Client: The target is the bacterial ATP-dependent Clp protease adapter protein ClpS.

Target sequence: MSEDDKSPRRIKPDRDGQTAVLDRPKLKRPPLYKVILLNDDYTTQEFVVLILRKFFQKNMEQSIELMRAVHNTGRGVAGVYPYDIAVTKVKQVENLAQQFEMPLRLTIEAE

Starting nanobody: QVQLQESGGGSVQPGGSLTLSCAASGYDVGPPVMGWFRQAPGKENEGVAAISTVFGTTTYADSVKGRFTISRDNAKDTVYLRMNSLKPEDTAIYYCASSVAGGRRRESFNYWGQGTQVTVSS

Consultant: Every structure and outcome here is computed rather than measured.

Client: Numbering each chain sequentially, is the nanobody mutation Asp28Glu expected to enhance or reduce affinity?

Consultant: Neither, by the prediction. Asp28 in CDR1 forms a salt bridge with the target's Lys54, and glutamate forms the same one. The charge seems to matter more than the extra reach. The starting design remains the parent.

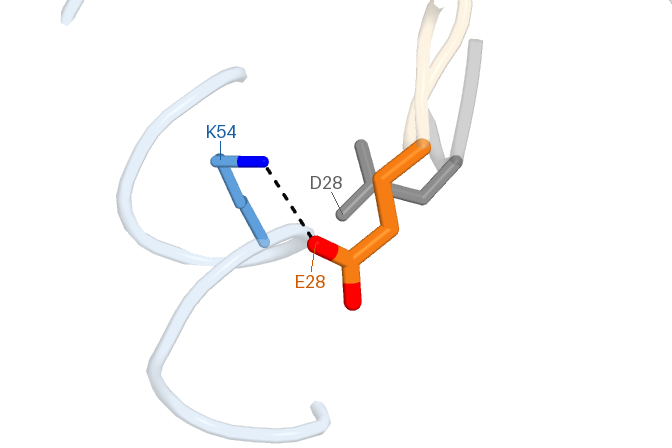
Asp28Glu beside target Lys54, with the old side chain in gray, the new one in orange and target residues in blue. In every panel, a dashed line is a polar contact in that particular model; some don't hold up in repeat predictions, and the text doesn't count them.

Client: Does Gly102Ala improve the predicted affinity?

Consultant: No, it drops sharply. Gly102 in CDR3 only grazes the target's Thr44 and Glu46, yet with alanine no reliable binding arrangement emerges. There may be no room for a methyl group, or the loop may need a backbone shape that only glycine adopts easily. Glycine stays.

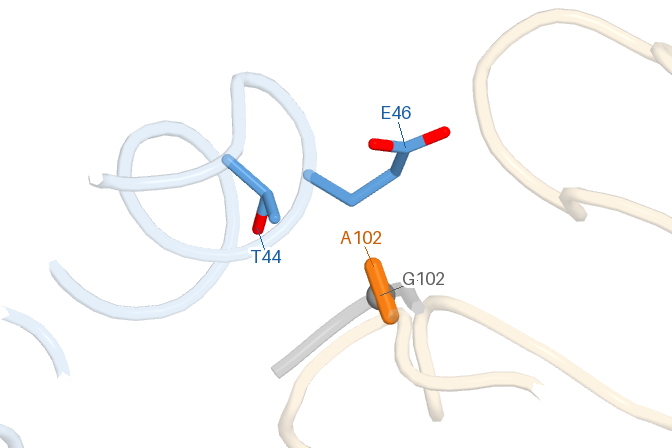
Gly102Ala near target Thr44 and Glu46.

Client: How would you classify Gly30Glu/Pro32Ala: enhancing, neutral or detrimental?

Consultant: Enhancing, in the model. Both sit in CDR1. Gly30 hardly reached the target's Leu50, whereas glutamate lies against it and forms a salt bridge with Arg53. Ala32 keeps proline's contact with target Glu46 but gives up Leu50.

Nearby, the binder's Asp28 gains a backbone hydrogen bond to Lys54, Val29 trades Arg53 for Leu96, and Val54 trades Met60 for Leu50. The new charge pair is a plausible contributor, but the mutations came together and neither can take sole credit. This design becomes the parent.

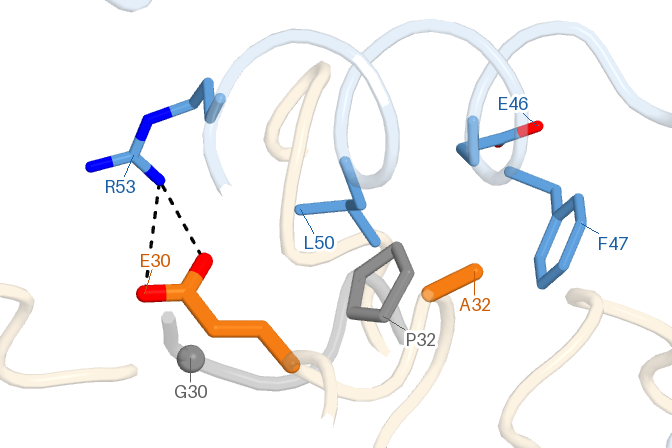
Gly30Glu/Pro32Ala with target Glu46, Phe47, Leu50 and Arg53.

Client: Is Ala32Ile expected to strengthen or weaken binding?

Consultant: It is expected to weaken it greatly. Ala32 rests against the target's Glu46, and with isoleucine the nanobody has no dependable placement. I infer a tight space that takes alanine or proline's compact ring, but not a larger, branched side chain. Alanine stays.

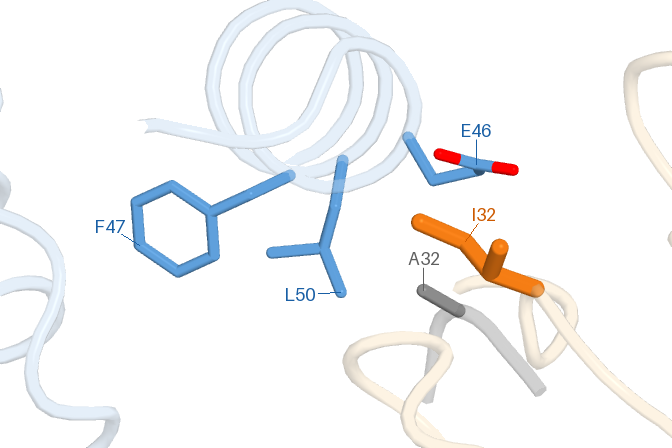
Ala32Ile beside target Glu46, Phe47 and Leu50.

Client: Could you tell me whether Phe55Asn improves affinity?

Consultant: No, predicted affinity falls steeply. The binder's Phe55, in CDR2, lies across the target's Gln45, Glu46 and Met67. With asparagine, the model cannot settle on a complex. A small polar amide probably cannot replace the broad nonpolar face of the ring, so phenylalanine is kept.

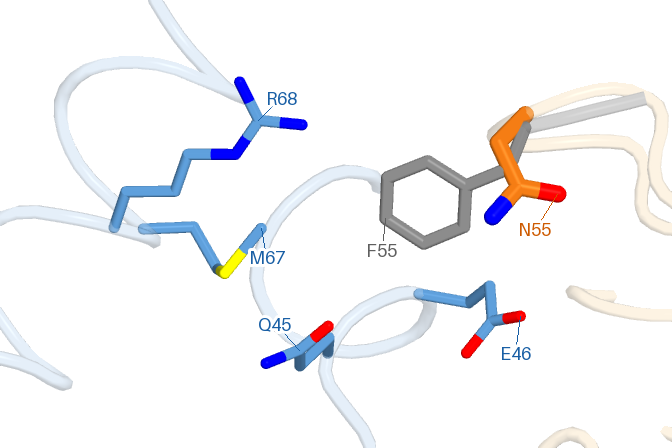
Phe55Asn laid onto the parent's pose, with target Gln45, Glu46, Met67 and Arg68.

Client: Is Asn110Trp enhancing, neutral or detrimental?

Consultant: Strongly detrimental, as computed. Asn110 in CDR3 touches the target's Phe100. Tryptophan keeps that contact and reaches Glu101, while the binder's Val29 picks up Lys54 and its Ala101 picks up Phe100. These gains don't explain the decline, but they show that touching more of the target need not make a better design. Asparagine stays.

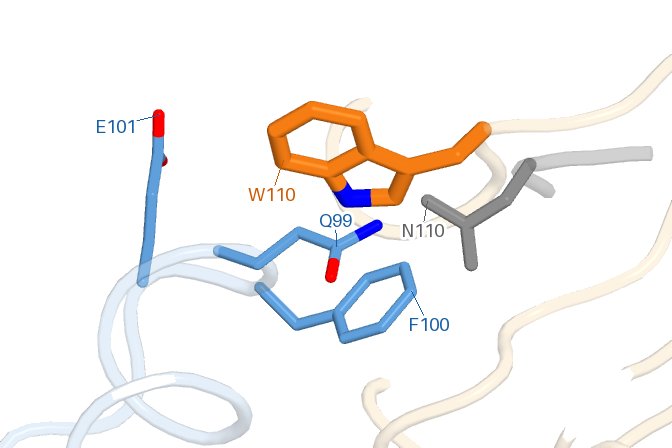
Asn110Trp with target Gln99, Phe100 and Glu101.

Client: Which way is Val29Tyr expected to move affinity?

Consultant: Downward. Val29 in CDR1 nestles against the target's Leu50 and Leu96. Tyrosine keeps both and adds Lys54, and in CDR3, Ala101 meets target Phe100 while Arg104 pairs with Glu46. However, the binder's Glu30 loses both Leu50 and its Arg53 salt bridge, and Val54 also loses Leu50. The large ring appears to displace its neighbors, and the parent is unchanged.

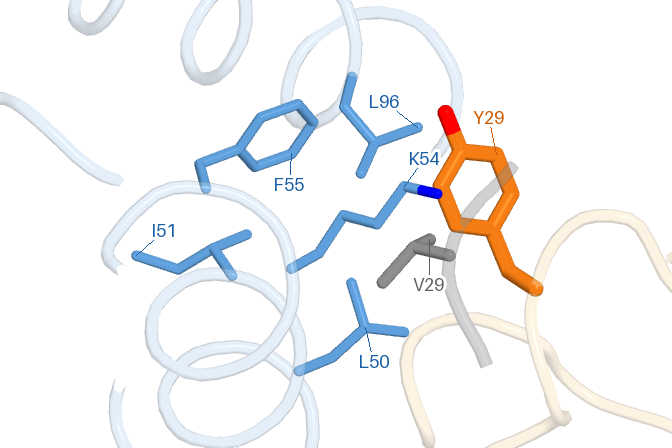
Val29Tyr among target Leu50, Ile51, Lys54, Phe55 and Leu96.

Client: Does Val29Thr/Glu30Ala give better binding?

Consultant: No, predicted binding is weaker. Threonine hydrogen-bonds to the target's Lys54 but gives up valine's contacts with Leu50 and Leu96. Ala30 cannot pair with Arg53 and only brushes Leu50. The binder's Arg104 gains a salt bridge to Glu46, while its Val54 loses Ile64. Either the lost nonpolar contact or the lost charge pair could be responsible, and neither mutation is kept.

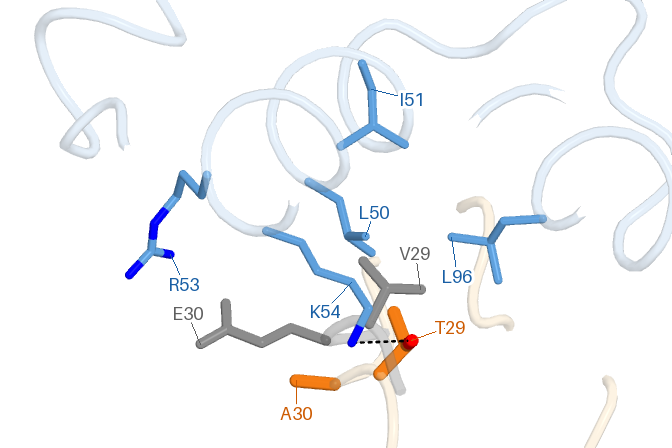
Val29Thr/Glu30Ala with target Leu50, Ile51, Arg53, Lys54 and Leu96.

Client: How would you classify Val100Ala?

Consultant: Detrimental, according to the prediction. The binder's Val100, in CDR3, leans on the target's Phe100. Alanine still touches that ring, and the binder's Val29 gains Lys54, but a lone methyl group presumably covers less of the aromatic surface. The parent keeps valine.

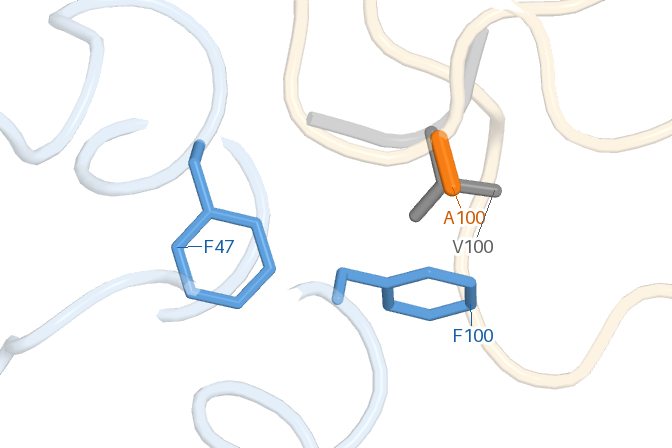
Val100Ala beside target Phe47 and Phe100.

Client: Is Val29Gln/Ala32Arg expected to raise or lower affinity?

Consultant: It is expected to lower it drastically. The parent's Val29 meets target Leu50 and Leu96, and Ala32 meets Glu46, but this design finds no convincing fit. Arginine might seem a natural partner for Glu46, yet it is long for a site that already rejected isoleucine. Glutamine also puts a polar group between leucines. Either could be at fault, and both are discarded.

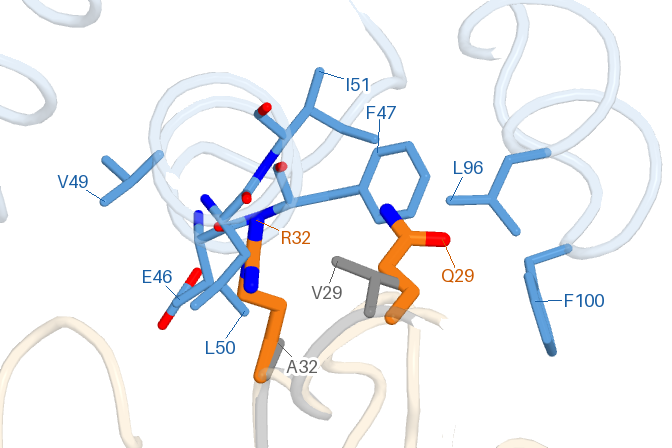
Val29Gln/Ala32Arg laid onto the parent's pose, with target residues including Glu46, Leu50 and Leu96.

Client: Does Val100Ile improve affinity?

Consultant: Yes, predicted affinity improves. Isoleucine contacts the target's Phe100 just as valine did, with no new partner. It keeps valine's branching near the backbone and adds a carbon, which probably covers the ring more fully. That agrees with alanine doing worse. This design is the new parent.

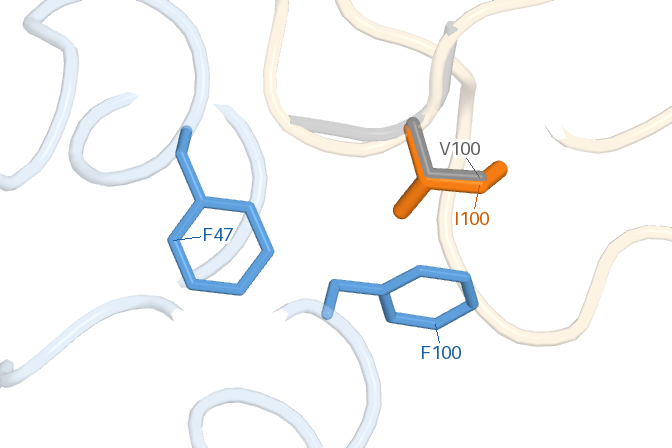
Val100Ile beside target Phe47 and Phe100.

Client: Would you call Ala32Met/Ser52His enhancing, neutral or detrimental?

Consultant: Severely detrimental, in the model. Ala32 and the CDR2 residue Ser52 both sit against the target's Glu46, and the serine hydrogen-bonds to it. With both enlarged, no trustworthy complex forms. Crowding around Glu46 is a reasonable inference, though I can't divide the blame. The parent stands.

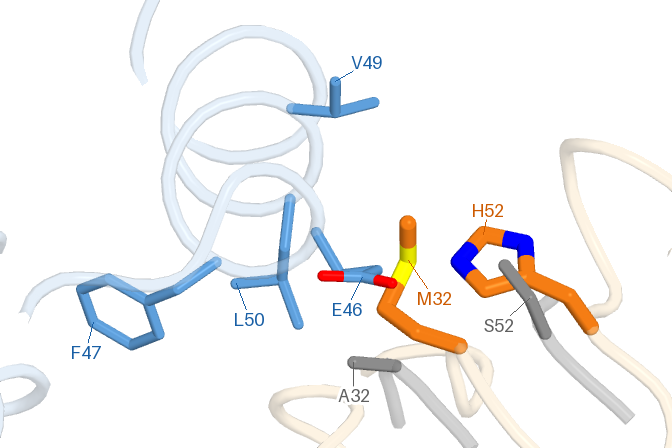
Ala32Met/Ser52His with target Glu46, Phe47, Val49 and Leu50.

Client: Is Ser52Arg/Ile100Leu expected to help or hurt binding?

Consultant: It is expected to hurt badly, leaving the nanobody's position uncertain. Arginine offers a charge complementary to target Glu46, but may be too long to replace serine's close hydrogen bond. Leucine branches differently from isoleucine, which could alter the fit against target Phe100. Their effects can't be separated, and neither is carried forward.

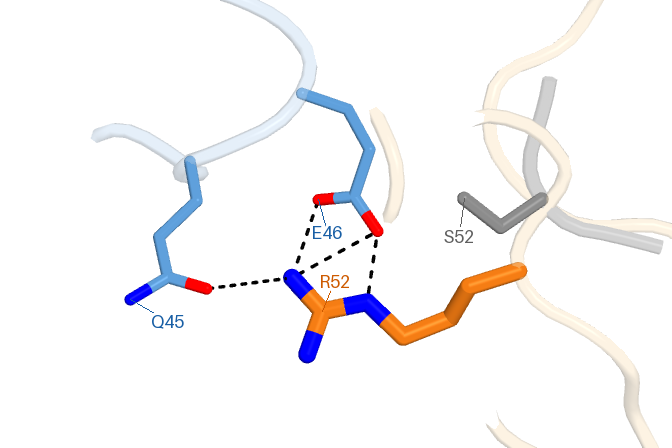
The Ser52Arg mutation near target Gln45 and Glu46.

Client: Can you tell me whether Val29Ile increases affinity?

Consultant: Yes, it is predicted to. Isoleucine retains valine's contacts with the target's Leu50 and Leu96 and extends to Ile51 and Lys54. Unlike tyrosine, it costs its neighbors no contacts. A modest nonpolar extension seems to fill this hollow between the target's helices. This becomes the parent.

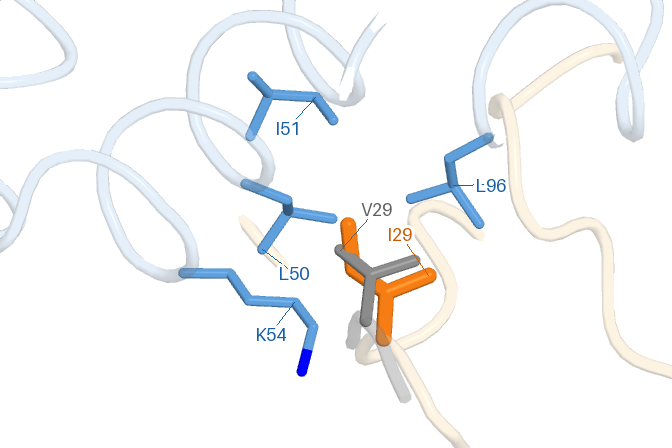
Val29Ile among target Leu50, Ile51, Lys54 and Leu96.

Client: How would you classify Ile29Met/Gly102Tyr?

Consultant: Highly detrimental, as modelled. Ile29 fitted against the target's Leu50, Ile51, Lys54 and Leu96, and Gly102 skimmed Thr44. After both mutations, there is no credible bound arrangement. Since even alanine was too much at binder position 102, tyrosine is the likelier cause, and methionine cannot be judged separately. The parent is retained.

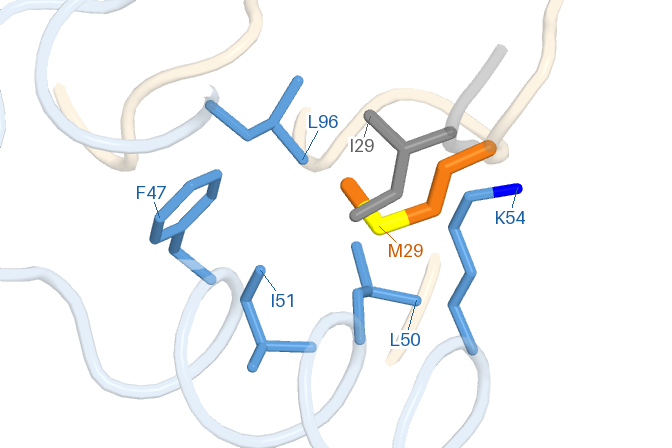
The Ile29Met mutation laid onto the parent's pose, with target Phe47, Leu50, Ile51, Lys54 and Leu96.

Client: Is Pro31Val expected to enhance or reduce affinity?

Consultant: It is expected to reduce it. Proline and valine at this CDR1 position each make only glancing contact with the target's Leu50, but the binder's Asp28 loses its salt bridge to Lys54. Proline's rigidity may hold the loop so that other residues meet their partners. It stays.

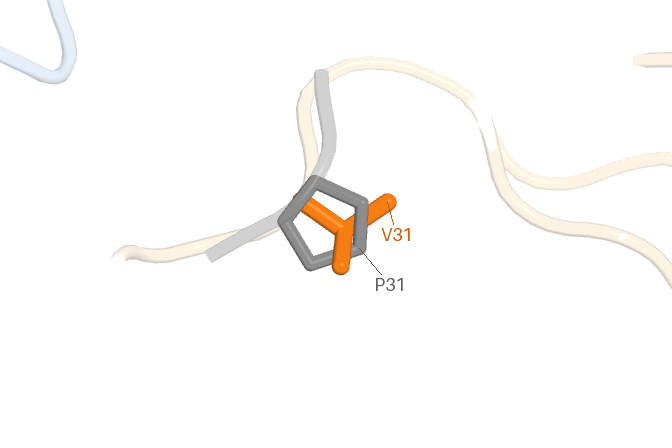
Close-up of Pro31Val, with no target residue near enough to be drawn.

Client: Does Ser52Gln/Ile100Val improve binding?

Consultant: No, computed affinity drops. Glutamine preserves serine's hydrogen bond and contact with target Glu46, so a longer side chain can be accommodated here. Valine touches target Phe47 as well as Phe100. Elsewhere, the binder's Asp28 loses the Lys54 salt bridge and its Phe55 loses Gln45. Returning to valine undoes an earlier gain, so glutamine's own effect is unclear. Neither is adopted.

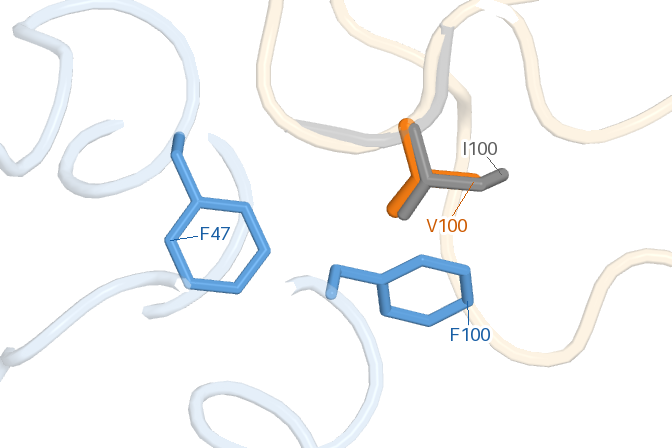
The Ile100Val mutation beside target Phe47 and Phe100.

Client: Is Phe55Ser/Arg104Tyr enhancing, neutral or detrimental?

Consultant: The prediction is strongly detrimental. In the parent, Phe55 covers the target's Gln45, Glu46, Ile64 and Met67, and Arg104 in CDR3 forms a salt bridge with Glu46. Without the ring at 55 and the charge at 104, the model finds no firm placement. This echoes Phe55Asn, so losing that ring may be enough, and the arginine's importance remains open. Both original residues stay.

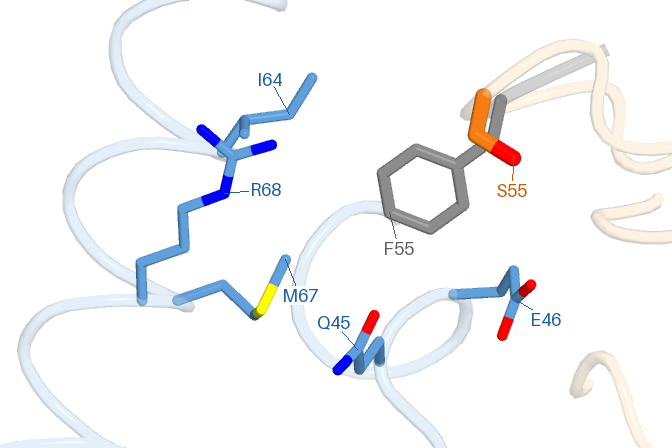
The Phe55Ser mutation with target Gln45, Glu46, Ile64, Met67 and Arg68.

Client: Is Ile29Val/Arg105Gly expected to raise or lower affinity?

Consultant: It is expected to lower it. Valine still reaches the target's Lys54 and Leu96 but lets go of Leu50 and Ile51. Position 105 in CDR3 has no consistent target contact as either arginine or glycine. The shorter side chain at 29 fits the decline, given the earlier comparison, although glycine could also loosen CDR3. The parent stays.

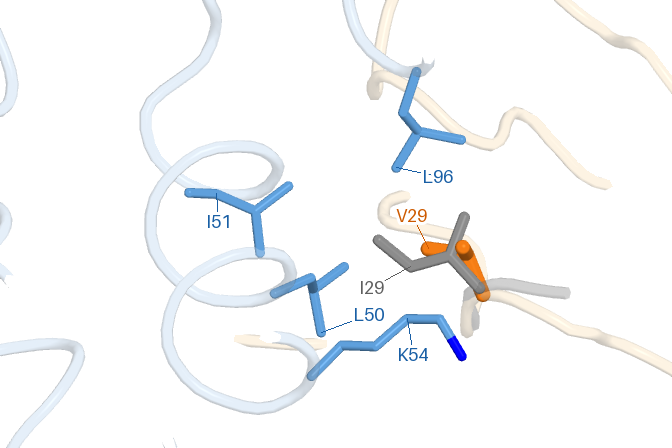
The Ile29Val mutation among target Leu50, Ile51, Lys54 and Leu96.

Client: Which design comes out best overall?

Consultant: The one carrying Val29Ile/Gly30Glu/Pro32Ala/Val100Ile. It is predicted to bind far better than the starting nanobody, and its interface is modelled with confidence.

Its sequence: QVQLQESGGGSVQPGGSLTLSCAASGYDIEPAVMGWFRQAPGKENEGVAAISTVFGTTTYADSVKGRFTISRDNAKDTVYLRMNSLKPEDTAIYYCASSIAGGRRRESFNYWGQGTQVTVSS

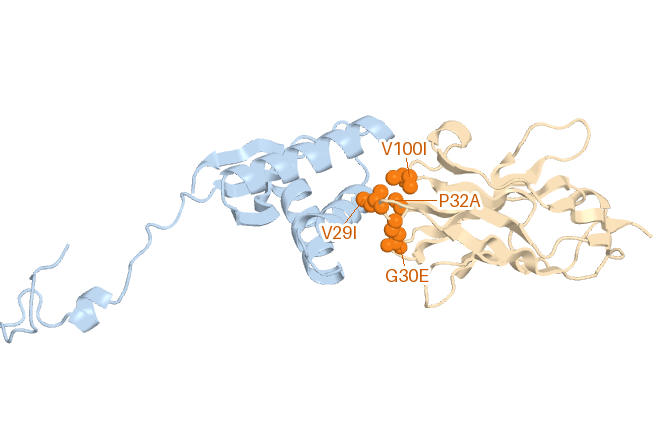
The final complex, with the target in pale blue, the binder in pale orange and the side chains that differ from the start as orange spheres.

Client: What does this target want from a binder?

Consultant: The predictions favor close-fitting nonpolar side chains on a largely helical surface, with matching charges alongside. Isoleucine suits binder position 29, against the target's Leu50, Ile51 and Leu96, and position 100, against its Phe100. In CDR2, the favored design keeps Phe55 over target Ile64 and Met67, and Val54 against Val49 and Leu50.

Acidic residues at binder positions 28 and 30 complement the target's Lys54 and Arg53, with aspartate or glutamate serving at 28. Target Glu46 is met by a small Ala32, a hydrogen bond from Ser52 and a salt bridge from Arg104. The binder's Ala101 backbone hydrogen-bonds to target Thr44, and Asn110 rests against target Phe100. Pro31 and Gly102 are worth keeping despite their faint contacts, probably for loop shape or clearance.

The predictions argue against bulk at binder positions 32 and 102, tyrosine at 29, tryptophan at 110, shrinking the side chain at 100, and small polar replacements for Phe55. Where a nonpolar contact already exists, they favor a small extension that leaves neighboring interactions intact.